# Redesigning a Nanobody Against a Bacterial Cupin-Domain Protein

## The target and its site

The target is a cupin domain-containing protein from a Deltaproteobacteria bacterium. Cupins are small β-barrel proteins, many of which hold a metal ion with histidines. The binder is a nanobody, a single antibody domain that reaches its target mainly through three loops, CDR1 to CDR3. Both chains are numbered sequentially from the first residue shown, not by an antibody scheme.

Target sequence: MVKYLVEQEVKGDVFPEPFARTIKHLASPQTLGTQKIWLGIDEIQPHNSSNGHAHGGQEEVFFFLSGQGQVKLNEEEIEVGPGYCVFCPMGSFHQVINPGETILRFVAVVSPPFTPEGFGSSHGKTRKG

Starting nanobody: DVQLVESGGGLVQAGGSLGLSCAASGTISDENVMGWYRQAPGKQREMVATSTSDGKTYYADSAKGRFTISRDNAKNTVYLQMNSLKPEDTAVYYCNYAELVNPYFPINYWGQGTQVTVSS

Structure prediction before any mutation:
């Protein structure tokens, strides 16, 4: 049986200011049952960013759909917009920054997926406890 | 798990001041954000002020110049000093604690809310 989601029907999980963004989990162990790939939509609100961090266990790729922003990767920074594809190797520090007045919207791919241990009720579509 | 205890709400006349306090207990991460959101009747919950664990502060435009957020990391407590209050500030104020370690699964805890009522 074909497993699928329609992105427009996914509400997403929200981070607080100053990291206000909506993460829509599309392909993941908790949604479509993938084992090694996470894919979703990240929508960063105006004048917000992802929290900058480094982690050693995952590769991440960002593919930008709309808006204009910046990606910090270790000690480098590039401007990004529609059509940019950015690879964040395992162990890299990375942060996506939206300095503009419109939503910065991109596909994120992560492998292996992050575990949802400790996630709250905001992600409860896949977790009924 | 994290528990939040809010205090300091109440009734005040326009132009007055109130202080809110929110203490977090339990397993506190090194990377977190604490702050206040508010919700007036018939409106969506909105950000008022937040403070990161490394000491940076952020304010909604409606709060700038009138409200001051501060935190005491030793007590895991965040404070909101609200001055020059207006009737438009009337709302339930909710304390928020968010962990930022997992970049794709936000973990948010919310207080039960405290009523702030500003009479004209």
């Amino acid at each position: 049986m074909v497993k699928y989601l329609v992105e427009q029907e996914v509400k997403g999980d929200v981070f607080p200011e100053p990291f206000a963004r909506t993460i829509k989990h599309l392909a993941s162990p908790q949604t479509l049952g993938t084992q090694k790939i996470w894919l979703g939509i990240d929508e960063i609100q105006p004048h917000n960013s992802s929290n900058g961090h480094a982690h050693g266990g995952q590769e991440e790729v960002f593919f930008f759909l709309s808006g204009q922003g910046q990606v910090k990767l270790n000690e480098e920074e590039i401007e990004v917009g529609p059509g940019y594809c950015v690879f964040c190797p395992m162990g890299s520090f990375h942060q996506v920054i939206n300095p503009g007045e419109t939503i910065l919207r991109f596909v994120a791919v992560v492998s292996p997926p992050f575990t949802p241990e400790g996630f709250g009720s905001s992600h409860g579509k896949t977790r009924k406890g | 798990d994290v528990q939040l205890v809010e205090s300091g709400g109440g009734l005040v006349q326009a132009g007055g001041s109130l202080g809110l306090s929110c203490a977090a207990s339990g397993t506190i991460s090194d990377e977190n954000v604490m702050g206040w959101y508010r919700q007036a009747p018939g409106k969506q919950r909105e950000m008022v002020a937040t403070s990161t664990s490394d000491g940076k502060t952020y304010y909604a435009d409606s709060a700038k110049g009138r409200f001051t957020i501060s935190r005491d990391n030793a007590k895991n407590t965040v404070y909101l000093q609200m001055n020059s209050l207006k009737p438009e500030d009337t709302a339930v104020y909710y304390c928020n604690y968010a962990e930022l370690v997992n970049p794709y699964f936000p973990i948010n805890y919310w207080g039960q809310g405290t009523q702030v009522t500003v009479s004209s």

All structures and outcomes here are computed, not measured. They are model predictions, so experiments could show different effects on binding.

The site combines strands and loops of the target. One side is a loop running through Pro16, Glu17, Pro18 and Phe19. Opposite lie Phe114, Thr115 and Phe119, with His25, His53 and His55 nearby. Between them is a largely greasy pocket lined by Ile23, Trp38, Ala108 and Val110, with the acidic Glu60 inside.

In the starting model, binder Tyr104 in CDR3 fills that pocket and hydrogen-bonds to Glu60. Its CDR3 neighbors Pro103 and Phe105 flank it, while CDR2 lies along the Glu17 loop. Each step below tests one or two replacements on the current lead.

## Step 1: Pro103Ser

Pro103 sits beside Tyr104 in CDR3. Its backbone hydrogen-bonds to target Arg21, and its ring rests against His53 and Phe114. The replacement puts a small, polar serine there.

The variant ranks worse, so the starting design remains the current lead. Ser103 keeps the backbone bond to Arg21, and its side chain gains one to the backbone of Asn51, but the contacts with His53 and Phe114 go. Binder Thr52 also leaves Phe19, and Asn102 loses its bond to Thr115. Probably one new polar contact does not repay the lost greasy surface.

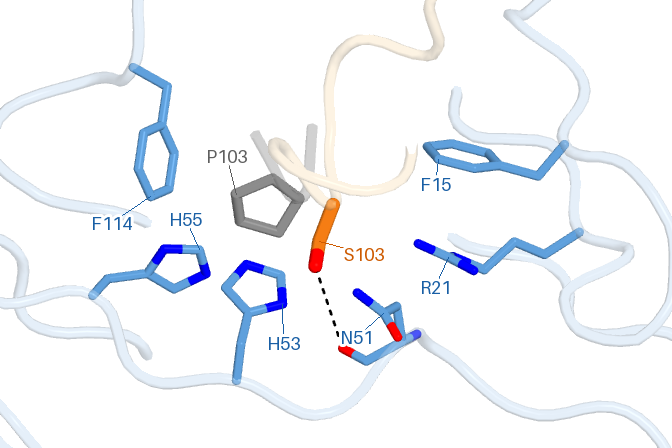
Pro103Ser, old side chain gray and new one orange, with target residues including Arg21, Asn51, His53 and Phe114 in blue. Dashes in these pictures mark polar contacts in a single prediction; the text goes by what most predictions agree on, which may be fewer bonds.

## Step 2: Thr50Pro

Thr50, in CDR2, touches target Glu17 and hydrogen-bonds through its side chain to that residue's backbone. Proline has no side-chain group to make such a bond.

Predicted binding is essentially unchanged, and the lead stays as it was. Pro50 touches both Glu17 and Pro18. Elsewhere, binder Glu31 gains a hydrogen bond to His53, and Pro103 moves from His53 to His55. The added contacts may offset the lost bond.

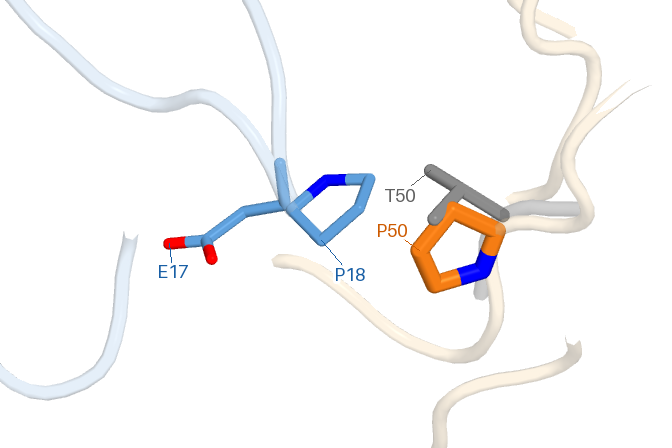
Thr50Pro beside target residues Glu17 and Pro18.

## Step 3: Thr50His/Leu100Phe

This step changes Thr50 again, with its bond to Glu17, together with Leu100, a CDR3 residue lying against target Phe19. Both new side chains are larger and aromatic.

Predicted affinity decreases sharply, and the pair is not carried forward. The model gives no dependable placement for either new residue, so there are no contacts to interpret. Added bulk is a possible cause, but the pair cannot show which position is responsible.

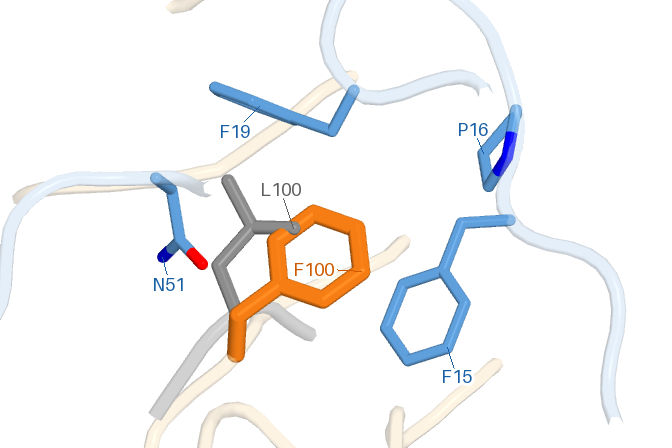
Leu100Phe near target residues Phe15, Pro16, Phe19 and Asn51.

## Step 4: Thr50Leu

Here Thr50 changes alone, from a small side chain that bonds to the Glu17 backbone to a larger, purely greasy one.

The variant ranks far lower, and the current lead is kept. Again the model settles on no reliable pose. Losing the hydrogen bond is not a sufficient explanation, since proline lost it too and held level; leucine's greater bulk may matter more.

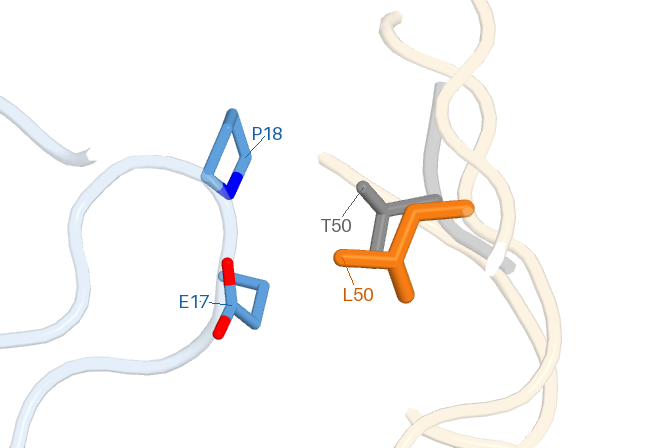
Thr50Leu beside target residues Glu17 and Pro18.

## Step 5: Tyr58Ala

Tyr58 lies at the far end of CDR2, its ring against target Pro18. Alanine removes nearly all of that side chain.

The variant ranks better and becomes the current lead. Ala58 only grazes Glu17, and framework Tyr37 loses its bond to the Glu17 backbone. In exchange, Leu100 reaches Phe15 and Pro103 adds His55. The smaller residue may let the rest of the binder settle more closely, though the contacts alone do not prove it.

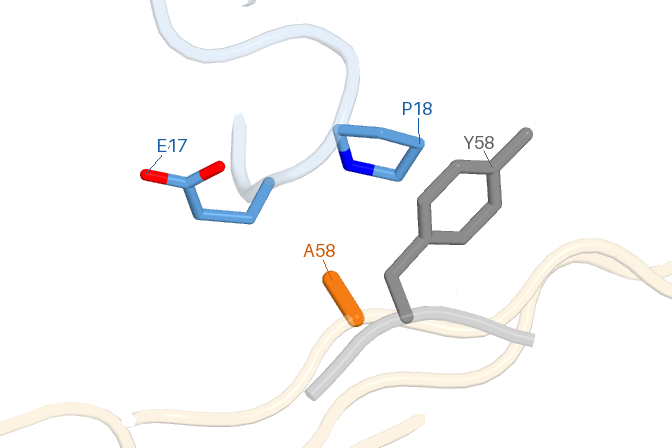
Tyr58Ala beside target residues Glu17 and Pro18.

## Step 6: Asp30Ser/Pro103Thr

Asp30, in CDR1, lies against target Lys125, an oppositely charged partner. Pro103 now touches His53, His55 and Phe114 while its backbone holds Arg21. Serine removes the charge at 30, and threonine brings a hydroxyl group to 103.

By the score the pair is far inferior, and the Ala58 design remains the lead. No trustworthy pose emerges. Loss of the charge pairing could contribute, as could the change at 103; this step cannot separate them.

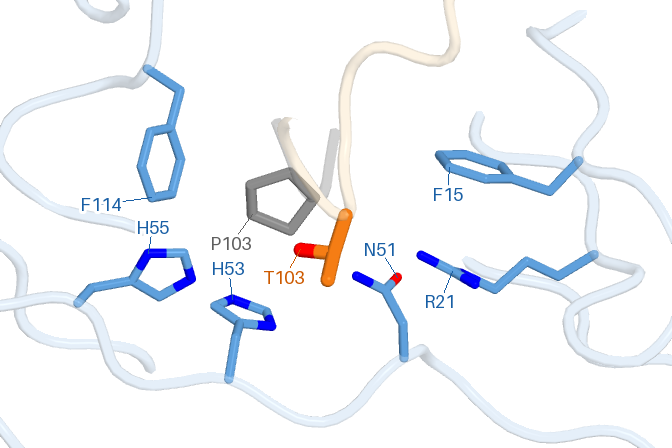
Pro103Thr near target residues including Arg21, His53, His55 and Phe114.

## Step 7: Pro106Leu/Asn108Ser

Both positions are in the later part of CDR3. Pro106 touches target Asp13, Val14 and Phe15, while Asn108 makes only slight contact with Val14. The replacements are a flexible greasy side chain and a smaller polar one.

Predicted binding is improved, and both changes are carried forward in a new lead. Leu106 keeps Asp13 and Phe15 but leaves Val14, and Ser108 has no lasting contact. Lys56 now meets Pro18, while Leu100 trades Phe15 for Asn51. Leucine's flexibility may help it fit against Phe15, but the gain belongs to the pair.

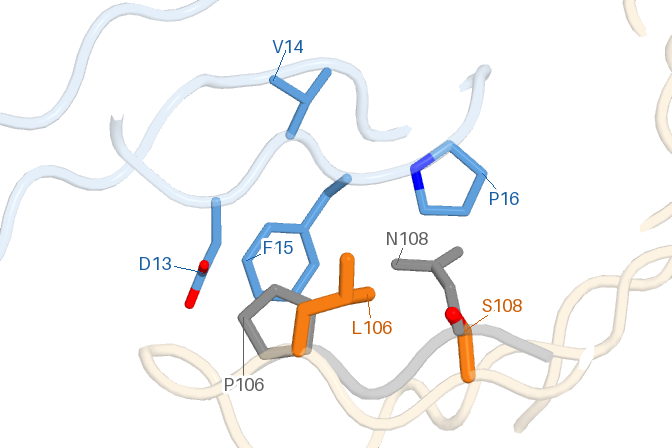
Pro106Leu and Asn108Ser near target residues Asp13, Val14, Phe15 and Pro16.

## Step 8: Pro103Thr

The threonine seen in step 6 is now tested alone. In this lead, Pro103 holds Arg21 through its backbone and rests on Phe114 and Phe119.

The variant ranks worse, and the lead does not change. Thr103 retains the Arg21 bond and gains a hydrogen bond to His55, but loses both phenylalanines as the whole pose shifts. Thr52 leaves Phe19, and Lys56 leaves Pro18. As with serine, a polar contact seems a poor trade for greasy ones.

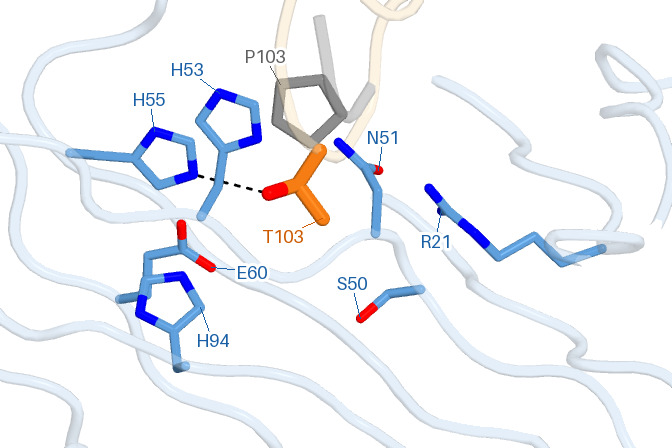
Pro103Thr near target residues including Arg21, Asn51, His53 and His55.

## Step 9: Thr50Gln/Asn102Ser

Thr50 still bonds to the Glu17 backbone, and Asn102 in CDR3 lies against Phe119. Glutamine is longer than threonine; serine is shorter than asparagine.

Predicted affinity decreases by a large margin, and the pair is dropped. Neither residue has a dependable position in the model. Glutamine's extra length may crowd the CDR2 site, but the serine could share the blame.

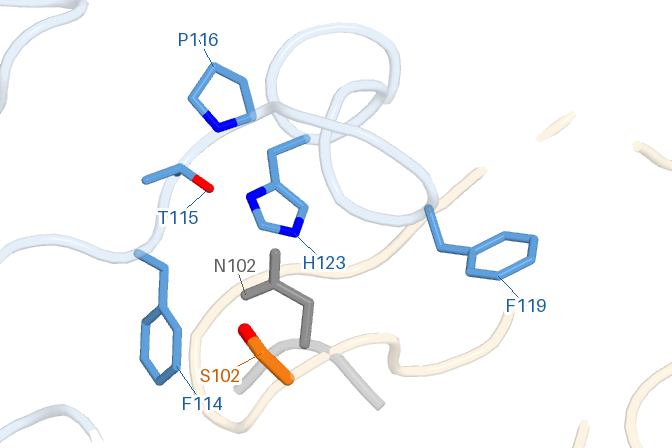
Asn102Ser near target residues including Phe114, Thr115 and Phe119.

## Step 10: Leu100Tyr/Val101Ser

These CDR3 neighbors both contact greasy surface. Leu100 touches Phe19 and Asn51 and makes a backbone bond to His53; Val101 touches Phe119. The pair introduces a larger aromatic ring and a small polar group.

The result is inferior by the score, leaving the lead in place. Tyr100 keeps Phe19 and Asn51, but the bond to His53 disappears. Ser101 makes only faint contact with Asn51 and Phe119. Thr52 also leaves Phe19. Reduced greasy contact at 101 is a plausible contributor, not an isolated cause.

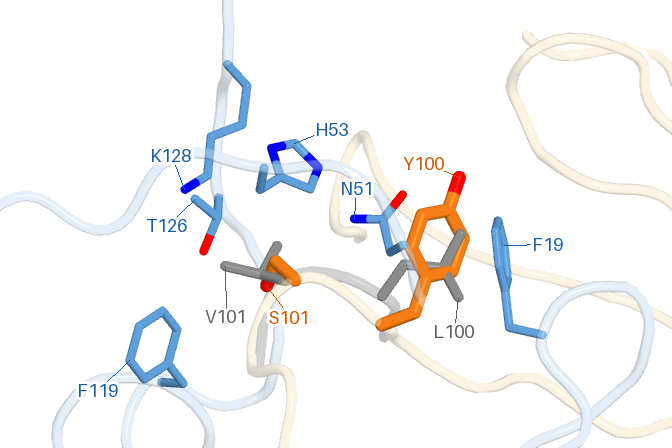
Leu100Tyr and Val101Ser near target residues including Phe19, Asn51, His53 and Phe119.

## Step 11: Lys56Val/Phe105Met

Lys56, in CDR2, touches Pro18. Phe105, in CDR3, spans His25, Phe114, Thr115 and Pro116. Valine removes a charge, and methionine replaces a ring with a flexible chain.

The pair ranks far worse and is not kept. Val56 still meets Pro18, whereas Met105 loses all four of its predecessor's contacts and only brushes Phe15. The missing aromatic ring is the likelier cause, although the changes came together.

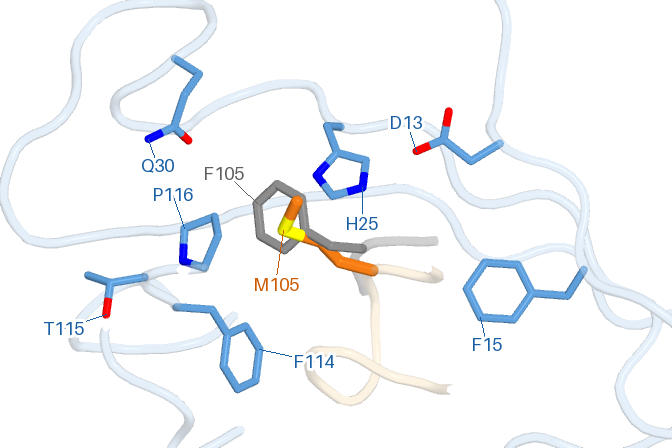
Phe105Met near target residues including Phe15, His25, Phe114 and Pro116.

## Step 12: Val101Ile

Val101 touches Phe119. Isoleucine is equally greasy and slightly larger.

The score hardly moves, and the current lead stands. Ile101 leaves Phe119 and makes light contact with His53. Similar size and greasiness may explain the tolerance.

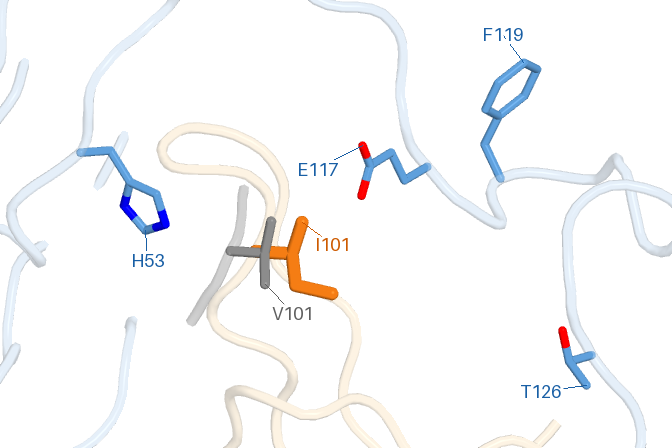
Val101Ile near target residues including His53 and Phe119.

## Step 13: Glu31Gln/Ile107Met

Glu31, in CDR1, hydrogen-bonds to His53, and Ile107, late in CDR3, only skims Pro116. Glutamine is similar in size to glutamate but uncharged; methionine is another greasy residue.

Predicted binding is about the same, so neither replacement is adopted. Gln31 bonds to Asn51 instead, Met107 grazes Ser122, and Pro103 loses Phe119. One polar contact appears to stand in for another at position 31.

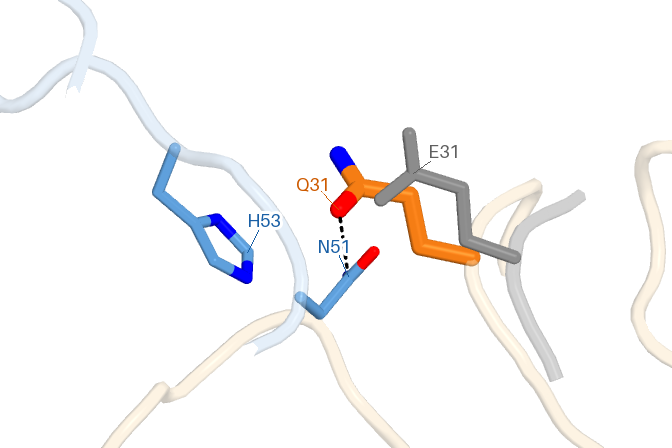
Glu31Gln near target residues Asn51 and His53.

## Step 14: Ala58Ser/Ala98Val

Ala58, introduced in step 5, touches Glu17. Ala98, at the start of CDR3, lies against Pro16. Serine adds a small hydroxyl group, and valine adds greasy bulk.

This pair ranks higher and becomes the new lead. Ser58 lightly touches Glu17 and Pro18, Val98 stays on Pro16, and Lys56 lets go of Pro18. Valine may cover Pro16 more fully, but the pair does not isolate its effect.

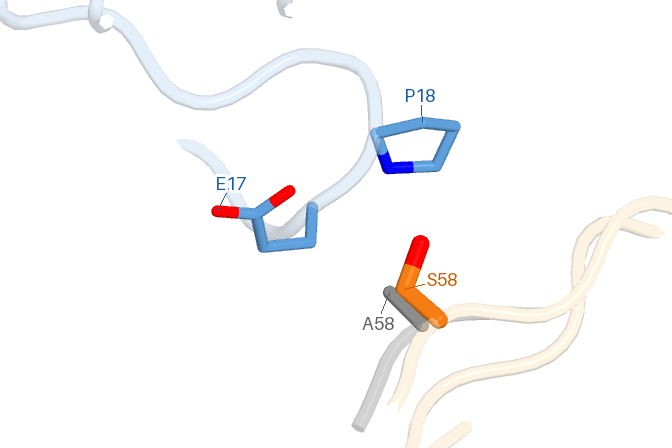
Ala58Ser beside target residues Glu17 and Pro18.

## Step 15: Val33Phe/Phe105Asn

Val33, in CDR1, touches Pro16 and Phe19, while Phe105 lies against His25 and Phe114. The pair adds a ring at one position and removes one at the other.

Predicted affinity falls steeply, and the step 14 design is retained. Phe33 keeps both of its contacts. Asn105 only skims Phe15, His25 and Arg127, the pose shifts, and Leu100 loses Phe19. Replacing a greasy ring with a polar group at 105 probably hurts, though Phe33 may also contribute.

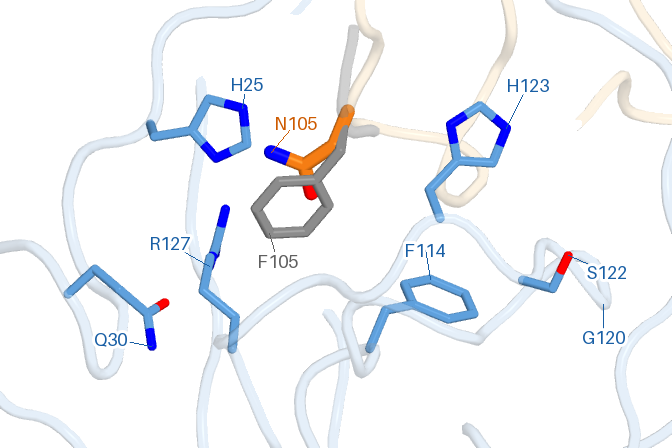
Phe105Asn near target residues including His25, Phe114 and Arg127.

## The overall best design

The best design is the one from step 14. It carries Tyr58Ser, Ala98Val, Pro106Leu and Asn108Ser relative to the start, and ranks far better than it.

Final nanobody: DVQLVESGGGLVQAGGSLGLSCAASGTISDENVMGWYRQAPGKQREMVATSTSDGKTSYADSAKGRFTISRDNAKNTVYLQMNSLKPEDTAVYYCNYVELVNPYFLISYWGQGTQVTVSS

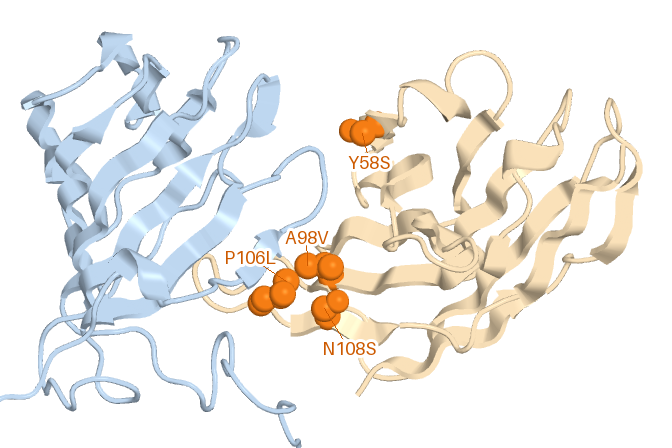
The whole final complex, target pale blue and binder pale orange, with side chains that differ from the start as orange spheres.

## What this target wants from a binder

The predictions favor a greasy, well-fitted CDR3. Tyr104 sits at its center, combining pocket contacts with a hydrogen bond to Glu60; it was never varied, so its importance is inferred from contacts alone. Pro103 is worth keeping: serine and threonine each rank worse alone, even with the Arg21 backbone bond intact. Phe105 appears to need its aromatic ring, since methionine and asparagine both accompany large losses, though each had a partner change.

Around that center, greasy side chains suit several positions. Val101 tolerates isoleucine, while serine there fared worse alongside Leu100Tyr. Leu100 is best left alone for now, as both aromatic replacements ranked worse in pairs. Leu106 and Val98 belong to improved designs, but their separate contributions remain unknown.

Against the Glu17 loop, the predictions favor compact residues. At 58, alanine outranks tyrosine, and serine is a good choice alongside Val98. At 50, threonine and proline rank alike, leucine is much worse, and histidine and glutamine appear only in poor pairs. At 31, either glutamate or glutamine seems workable, since the swap to glutamine, made with Ile107Met, left the ranking level.

The main things to avoid are polar replacements at 103, loss of the ring at 105 and bulk at 50. Testing the paired changes one at a time would show which of them matter.